Side-chain swaps in a nanobody against a Brassicaceae exonuclease domain protein

The target is a 3'-5' exonuclease domain-containing protein from Brassicaceae.

Target sequence, possibly a single domain of the protein: MYRPPLYKLGGARIQTTVVYKSNNDPIDDIVQTFLSNAGNKKKIIGLRTERAQNERRKYQTALLQLCDGDHCLIVQVPEDKNLPHSLFNFLNLPDFSFVGIGINKTLANLENEIGLTCSNAVEVGSSSWDLLNKTEKKCRIVRKFVSVTKPTSAISQDWKYLFFPNQIELATANCLLCIQNWEHAHGYKLIDSRRLFVFFSFFV

Starting nanobody, numbered sequentially along the chain: EVQLQASGGGLVQAGGSLRLSCAASRSLSSFISMGWYRQAPGKQRELVASISSSGITLYPDSVKGRFAISRDNAENTVYLQMNSLKPEDTAVYYCNTMDSRARQFWGQGTQVTVSS

A model of the two together, with the target as the first chain:
Amino acid sequence: MYRPPLYKLGGARIQTTVVYKSNNDPIDDIVQTFLSNAGNKKKIIGLRTERAQNERRKYQTALLQLCDGDHCLIVQVPEDKNLPHSLFNFLNLPDFSFVGIGINKTLANLENEIGLTCSNAVEVGSSSWDLLNKTEKKCRIVRKFVSVTKPTSAISQDWKYLFFPNQIELATANCLLCIQNWEHAHGYKLIDSRRLFVFFSFFV
Amino acid sequence: EVQLQASGGGLVQAGGSLRLSCAASRSLSSFISMGWYRQAPGKQRELVASISSSGITLYPDSVKGRFAISRDNAENTVYLQMNSLKPEDTAVYYCNTMDSRARQFWGQGTQVTVSS
């Protein structure tokens, strides 16, 4: 028997859909899933990218991830950069907020490389993200709620290739962190999250 | 719809070898990766070996150099050759496959026990 692509990441259960070289049928369905999720009352979507070197050794966007806390969409950016209008329209809906760590640079890269824009972007990790980049020890609280498996070879860490379940889990976890950072900053789920220890409210 | 049948486990002395087999009910060409995981009592399931449809392999450091994953497309079978076995390799071993939509399919486990 097969199982749905469900990832258990800390206290979260994320159903992840991956679109390889997107020719797009699953993208429309998952966008509709995001639009119809009544449980996402605040209309918050985690937004993340992963970058890899192309044939000219220039880094470019390899993956785009979107997550609503229940579902994650991972899109492998196609060589022709052609993505469906539903994704473009979704990123520009006025009712949704797209939250990310380092999101302004991410969106600048997306616009420059593939023409995607996002109308309502929210930075959620400028302090946490900066601390993680400089010293991971200071930012470990955020990361300890995500179960990730570190690949053991350079190939498995290269986002140019998306062959292995542990890469899918990591990409999902990276996007989920954006939502968890937003929830931490706004007090949602801090009381109910065993991974954040409900008593982190002492950091008020 | 995908059924995976794992076999080849058993009791072996430290330093010994075993070969696990995983027969798939569908052509291996329908998967973009195949792999083996293990779970010891009281521990989380962990990756042991994976191979992509293009032949790229992935191993954690704990087994690298001792274990080798391979496949036989004609027999729809994935293999794990385990050499230089240690007592800490004792676990239930599970095979898995992943298709082009990143859906994962799991076999039942096969017990490997390495005595000291």
């Amino acid at each position: 028997m097969y199982r749905p692509p469900l990832y258990k990441l800390g206290g979260a259960r994320i159903q992840t859909t991956v679109v390889y070289k997107s020719n797009n049928d699953p993208i429309d369905d998952i966008v509709q899933t995001f639009l119809s999720n009544a449980g996402n009352k605040k209309k918050i979507i985690g937004l993340r990218t992963e970058r890899a070197q192309n044939e000219r050794r220039k880094y470019q966007t390899a993956l785009l991830q979107l997550c609503d806390g229940d579902h994650c969409l991972i899109v492998q950016v196609p060589e022709d950069k052609n993505l469906p209008h539903s994704l473009f329209n979704f990123l520009n809906l006025p009712d949704f907020s797209f939250v990310g760590i380092g999101i302004n640079k991410t969106l600048a890269n997306l616009e420059n490389e593939i023409g995607l824009t996002c109308s309502n972007a929210v930075e959620v990790g400028s302090s946490s993200w900066d601390l993680l980049n400089k010293t991971e020890k200071k930012c470990r609280i955020v990361r300890k709620f995500v179960s990730v498996t570190k690949p053991t070879s350079a190939i498995s860490q290269d986002w140019k290739y998306l062959f292995f379940p542990n890469q899918i889990e990591l990409a999902t976890a990276n996007c989920l962190l954006c939502i968890q950072n937003w929830e931490h900053a706004h007090g949602y789920k801090l009381i109910d999250s065993r991974r954040l220890f409900v008593f982190f409210s002492f950091f008020v | 719809e995908v059924q995976l049948q794992a076999s080849g486990g058993g009791l072996v002395q430290a330093g010994g070898s075993l070969r696990l087999s995983c027969a798939a009910s569908r052509s291996l060409s329908s998967f973009i990766s195949m792999g083996w995981y293990r779970q010891a009592p009281g521990k989380q399931r962990e990756l042991v070996a994976s191979i992509s449809s293009s032949g790229i392999t992935l191993y954690p450091d704990s087994v690298k150099g001792r274990f080798a994953i391979s496949r036989d497309n004609a027999e729809n079978t994935v293999y794990l050759q385990m050499n230089s076995l240690k007592p800490e390799d004792t676990a239930v071993y599970y095979c898995n496959t992943m298709d082009s939509r990143a859906r994962q399919f799991w076999g039942q486990g096969t017990q490997v026990t390495v005595s000291s």

All structures and outcomes here are predicted by computation, and none has been measured.

Q: What does R103H, in the nanobody's CDR3, do to the starting design?

A: Predicted binding stays about the same. Arg103 only grazes the target's Pro5, while His103 rests against the target's Tyr2. The new contact brings no clear benefit, so the starting sequence remains the working design.

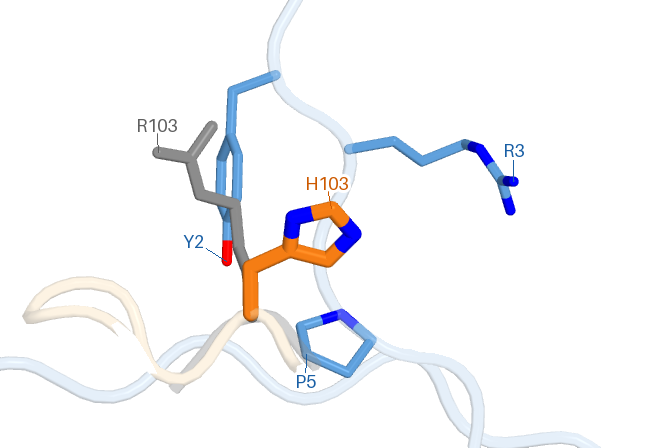
R103H is shown with the old side chain in gray, the new one in orange, and target residues Tyr2, Arg3 and Pro5 in blue. Each close-up shows one of several predicted models, with close polar atoms joined by dashes; the description keeps to bonds found in a majority of the models.

Q: How does S50L fare in CDR2?

A: The modelled interaction gets weaker, and the swap is dropped. Leu50 lies against the target's Phe164 as Ser50 does, but the binder's Ile56 loses its own contact with that ring. The larger leucine probably crowds a spot where serine leaves room for its neighbors.

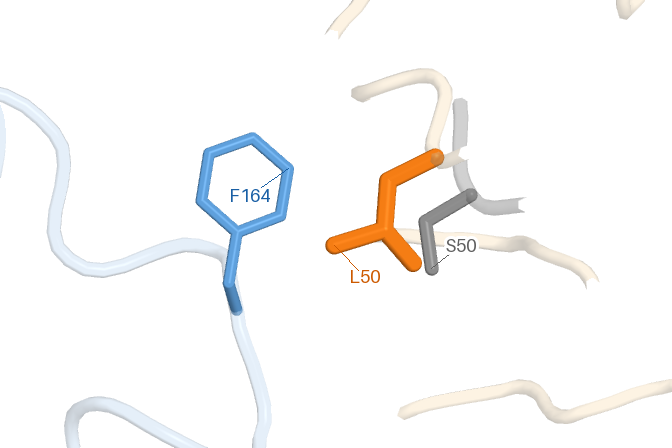
S50L is shown beside the target's Phe164.

Q: What happens with L58D+A102F, which alters CDR2 and CDR3 together?

A: This design is a far poorer predicted binder and is set aside. In the working design, Leu58 touches the target's Phe164 and Ala102 touches its Val18, but after the swaps the nanobody cannot be placed reliably. Aspartate would put a charge beside an aromatic ring, and phenylalanine may be too bulky for alanine's place. Either or both could be responsible.

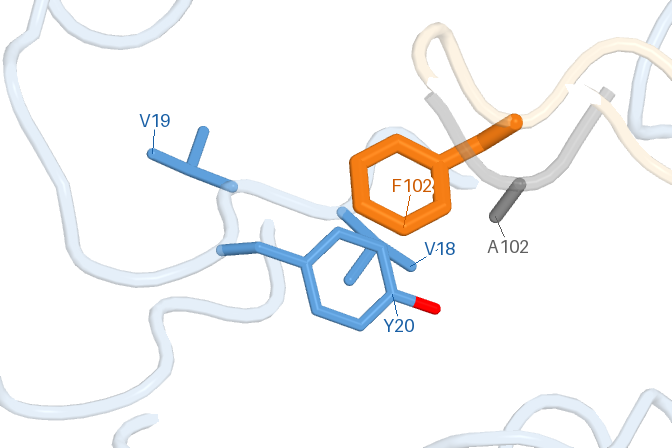
A102F is overlaid on the earlier design's pose, with target residues Val18, Val19 and Tyr20.

Q: What is the effect of S52V in CDR2?

A: The predicted effect is strongly negative, so serine stays. Ser52 sits against both Phe163 and Phe164 of the target, and the valine design has no dependable binding geometry. A hydrophobic residue might seem a natural partner for two aromatic rings, but valine branches close to the backbone and may not fit the space.

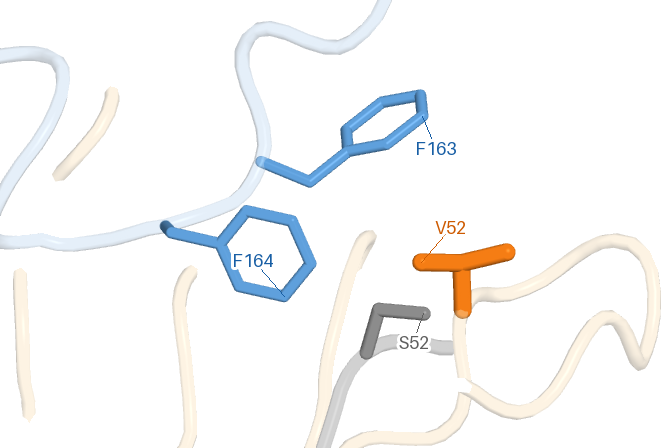
S52V appears with the target's Phe163 and Phe164.

Q: How does S50N+R101P compare with the working design?

A: Predicted binding is much weaker, and neither swap is kept. Beforehand, Ser50 in CDR2 contacts the target's Phe164 and Arg101 in CDR3 just brushes its Pro26. Afterward, the complex is too uncertain to assign contacts. Asparagine, like leucine, may be too large at position 50, while proline could distort CDR3, and this design cannot separate the two effects.

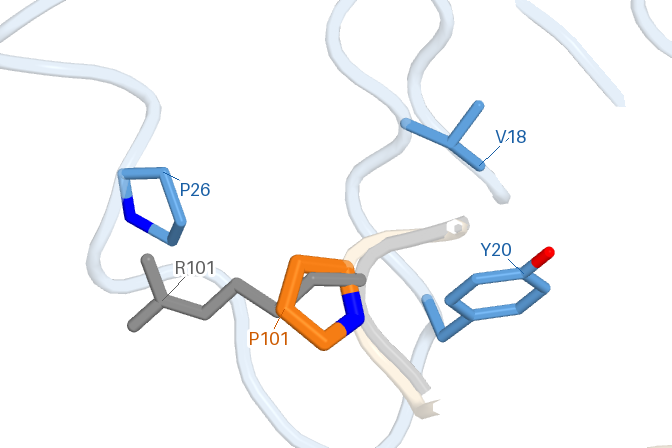
R101P is drawn with target residues Val18, Tyr20 and Pro26.

Q: What comes of S33D+S52E, which adds an acidic residue to each of CDR1 and CDR2?

A: The pair is computed to be highly unfavorable and is discarded. Ser33 hydrogen bonds to the backbone of the target's Phe163 and leans on its Phe164, while Ser52 touches both residues. With the acids in place, no trustworthy pose emerges. Burying charges against this nonpolar patch is probably costly, though the share of each swap is unknown.

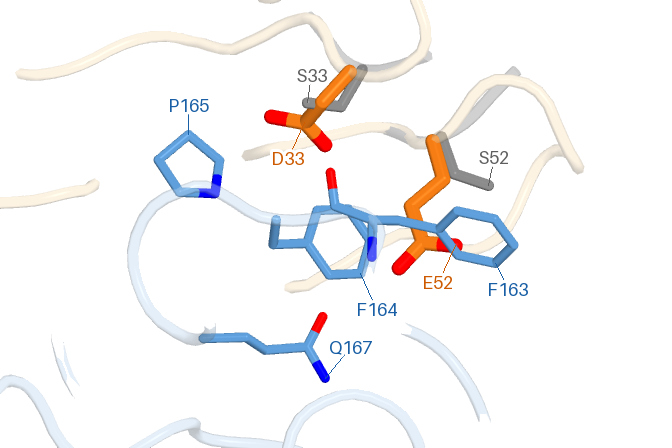
S33D+S52E is laid onto the earlier design's pose, near target residues Phe163, Phe164, Pro165 and Gln167.

Q: Where does I32L+A102F lead?

A: It gives a much poorer predicted binder, leaving the working design unchanged. Ile32 in CDR1 normally meets the target's Tyr20, and Ala102 meets its Val18, but the new design has no reliable placement. A102F has now appeared in two large losses, which casts suspicion on its bulky ring, although a second swap accompanies it each time.

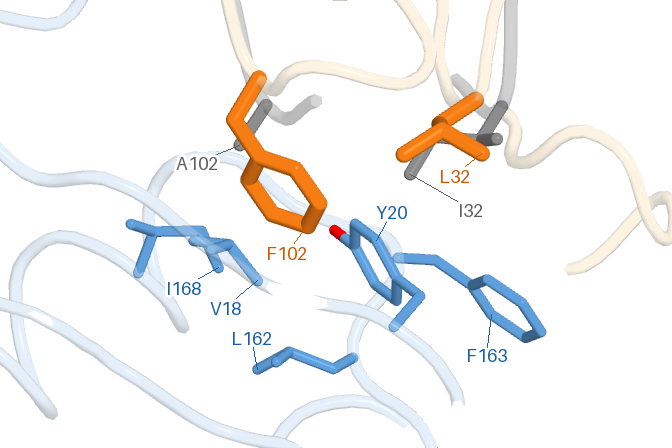
I32L+A102F is superimposed on the earlier design's pose, with target residues Val18, Tyr20, Leu162, Phe163 and Ile168.

Q: What about A102P on its own?

A: The modelled interaction gets far weaker, and the swap is rejected. Alanine's contact with the target's Val18 gives way to a complex whose arrangement is uncertain. Proline restricts the backbone and removes its amide hydrogen, so it may keep CDR3 from taking the shape that fits this surface.

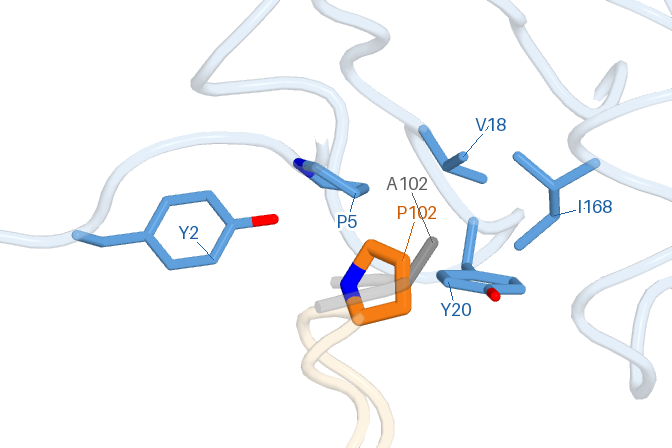
A102P is shown among target residues Tyr2, Pro5, Val18, Tyr20 and Ile168.

Q: How does the nanobody respond to S54T+F105N?

A: Predicted binding is stronger, and both swaps enter the working design. Thr54 in CDR2 only skims the target's Phe163, as Ser54 does, and neither Phe105 nor Asn105 in CDR3 keeps a steady contact with the target. The contacts do not explain the gain, and neither swap can take the credit alone.

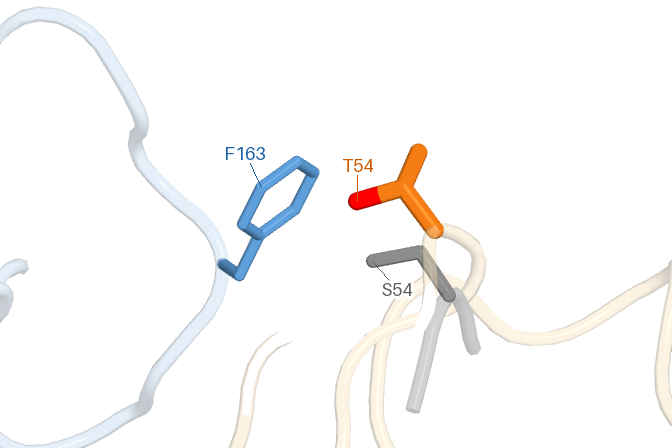
S54T is shown next to the target's Phe163.

Q: What does I51L do in CDR2?

A: The predicted effect is neutral, and Ile51 is retained. Isoleucine and leucine both make only glancing contact with the target's Phe164. Exchanging similar hydrophobic side chains here probably changes little of the surface that the target meets.

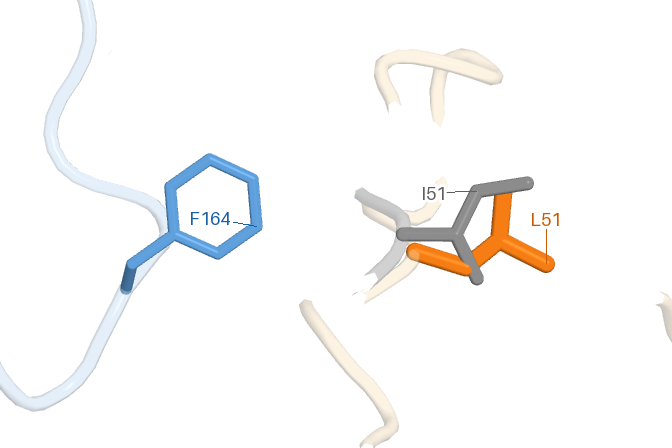
I51L appears with the target's Phe164.

Q: What happens when I32L is the only swap made to the working design?

A: The result is a better predicted binder, so Leu32 is carried forward. It keeps isoleucine's contact with the target's Tyr20, and the binder's Met98 in CDR3 now also reaches the target's Phe163. Moving the side chain's branch point may let the neighboring loops settle more closely. This also points to A102F as the likely problem in I32L+A102F, although that design lacks S54T+F105N.

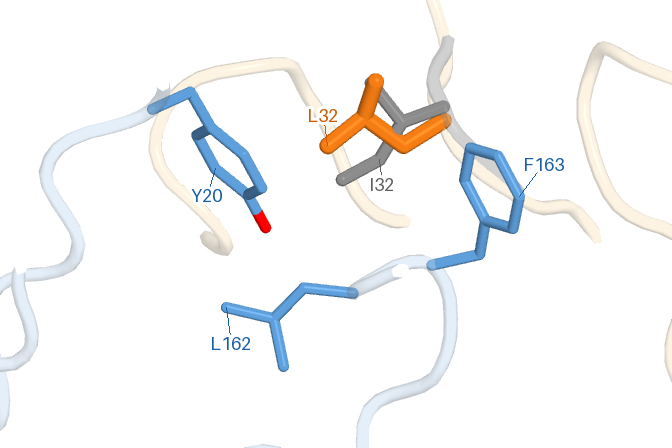
I32L is drawn with target residues Tyr20, Leu162 and Phe163.

Q: How does A102V turn out in CDR3?

A: The modelled interaction gets stronger, and Val102 joins the working design. Where alanine contacts only the target's Val18, valine nestles against Pro5, Val18, Tyr20 and Ile168, and its backbone hydrogen bonds to the target's Tyr7. The binder's Thr54 also settles against the target's Phe163. Valine seems to fill a hydrophobic hollow that alanine leaves partly empty, without the bulk of phenylalanine or the backbone constraint of proline.

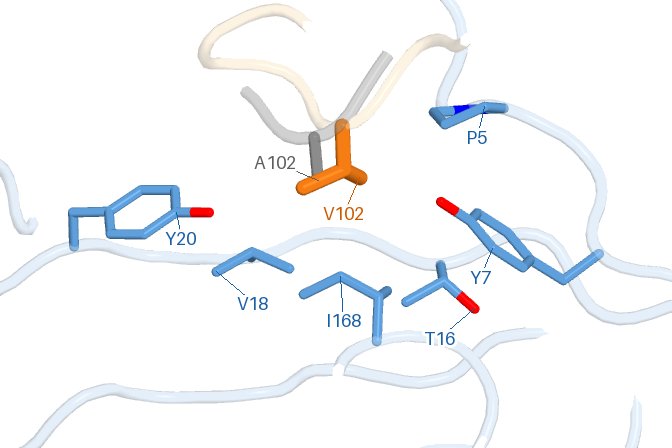
A102V is shown with target residues Pro5, Tyr7, Thr16, Val18, Tyr20 and Ile168.

Q: What follows from S53N in CDR2?

A: Predicted binding is essentially unchanged, and the swap is not adopted. Serine and asparagine alike make only faint contact with the target's Phe163. The binder's Thr54 loses its packing against that ring, which suggests that this particular contact contributes little.

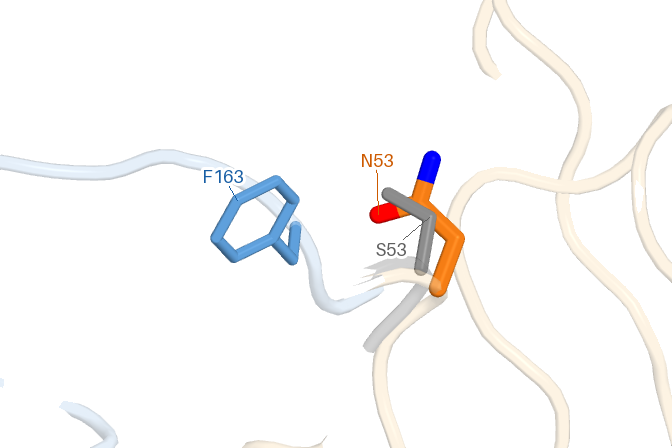
S53N is pictured beside the target's Phe163.

Q: And Y59R, further along CDR2?

A: It is computed to be roughly neutral, so Tyr59 stays. Neither tyrosine nor arginine holds a lasting contact with the target, which is probably why such a different side chain is tolerated.

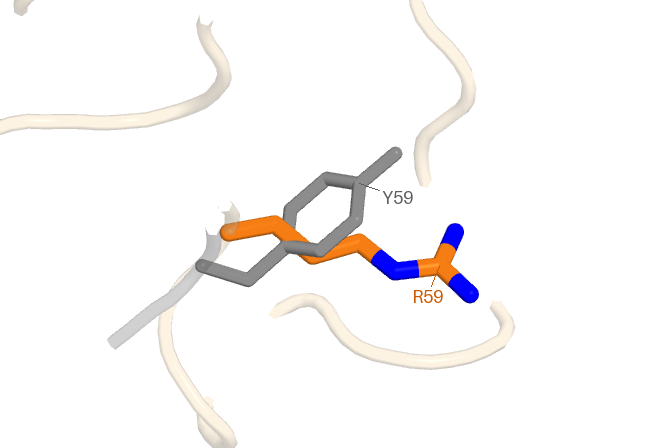
Y59R is shown with no target residue close enough to draw.

Q: What is the outcome of S33H+L58D?

A: The predicted effect is sharply negative, and both swaps are left behind. In the working design, Ser33 hydrogen bonds to the backbone of the target's Phe163 and touches Phe164, while Leu58 lies against the target's Ile155 and Phe164. The new design cannot be positioned with confidence. Histidine may be too large to preserve the hydrogen bond, and aspartate is an unlikely substitute for leucine's nonpolar packing, but their separate effects are unknown.

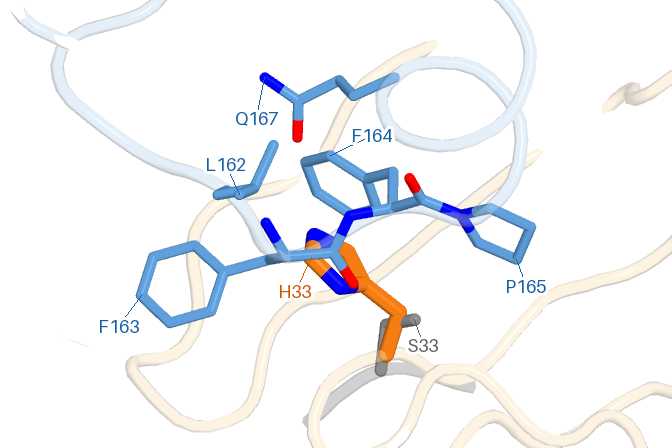
S33H is overlaid on the earlier design's pose, with target residues Leu162, Phe163, Phe164, Pro165 and Gln167.

Q: How does S52V+Q104V perform?

A: Predicted binding is far weaker, and the working design stands. Ser52 contacts the target's Phe163 and Phe164, and Gln104 in CDR3 contacts its Pro165, whereas the design with both valines has no well-defined pose. S52V alone causes a large loss in the starting design and could account for this one, so little can be concluded about Q104V.

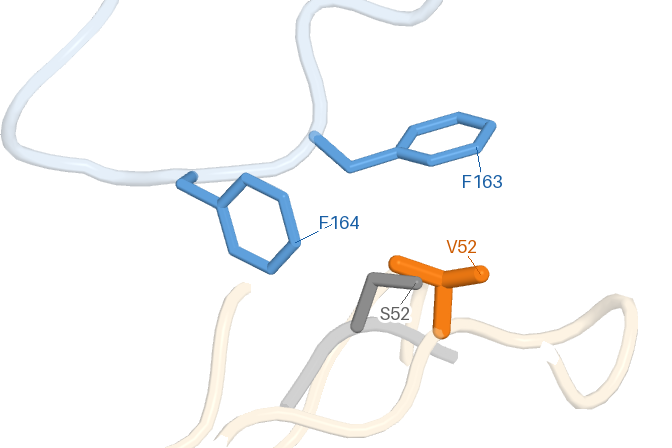
S52V is drawn with target residues Phe163 and Phe164.

Q: What does M34V do in CDR1?

A: The modelled interaction holds about level, and Met34 is kept. Although position 34 directly follows the binder's Leu32 and Ser33, neither methionine nor valine engages the target steadily, which fits the lack of change.

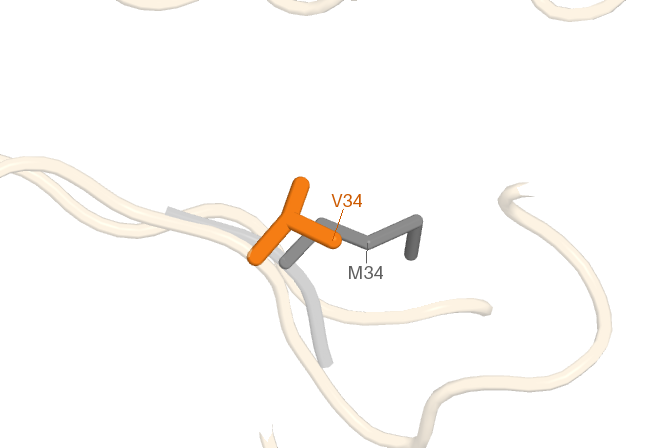
M34V is shown without target residues, as none lies near enough to draw.

The best design overall carries I32L+S54T+A102V+F105N and is a far better predicted binder than the starting nanobody, with a confidently modelled interface.

Final sequence: EVQLQASGGGLVQAGGSLRLSCAASRSLSSFLSMGWYRQAPGKQRELVASISSTGITLYPDSVKGRFAISRDNAENTVYLQMNSLKPEDTAVYYCNTMDSRVRQNWGQGTQVTVSS

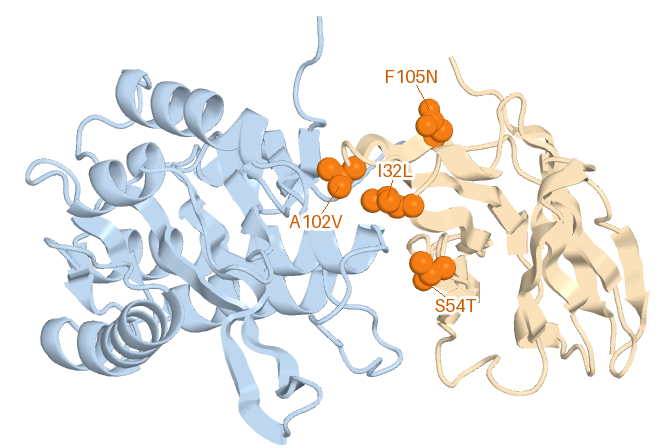
The whole final complex is shown with the target in pale blue, the binder in pale orange, and the side chains of I32L+S54T+A102V+F105N as orange spheres.

The predictions favor a binder that surrounds the target's Phe163 and Phe164 with a mix of small and hydrophobic side chains. The small ones are Ser33, Ser50 and Ser52, with Ser33 hydrogen bonding to the target backbone. The hydrophobic ones are Ile56, Leu58 and Met98, which all contact Phe164 and between them extend to the target's Ile155, Tyr161, Phe163, Pro165 and Ile168.

At the neighboring patch around the target's Val18 and Tyr20, the predictions favor aliphatic residues of modest size: leucine at binder position 32 and valine at 102. The binder's Arg101 and Gln104 add contacts with the target's Tyr2 and Pro165, respectively, though no single swap tests their importance. Thr54 and Asn105 are supported only as a pair, and the swaps tried at binder positions 34, 51, 53, 59 and 103 make little predicted difference.

The predictions argue most clearly against enlarging the three serines or putting proline at 102. Phenylalanine at 102 and acidic residues facing the target's two phenylalanines also look unfavorable, although that evidence comes only from paired swaps. Added hydrophobic bulk is expected to help only where there is room for it, as the opposite effects of valine at binder positions 52 and 102 suggest.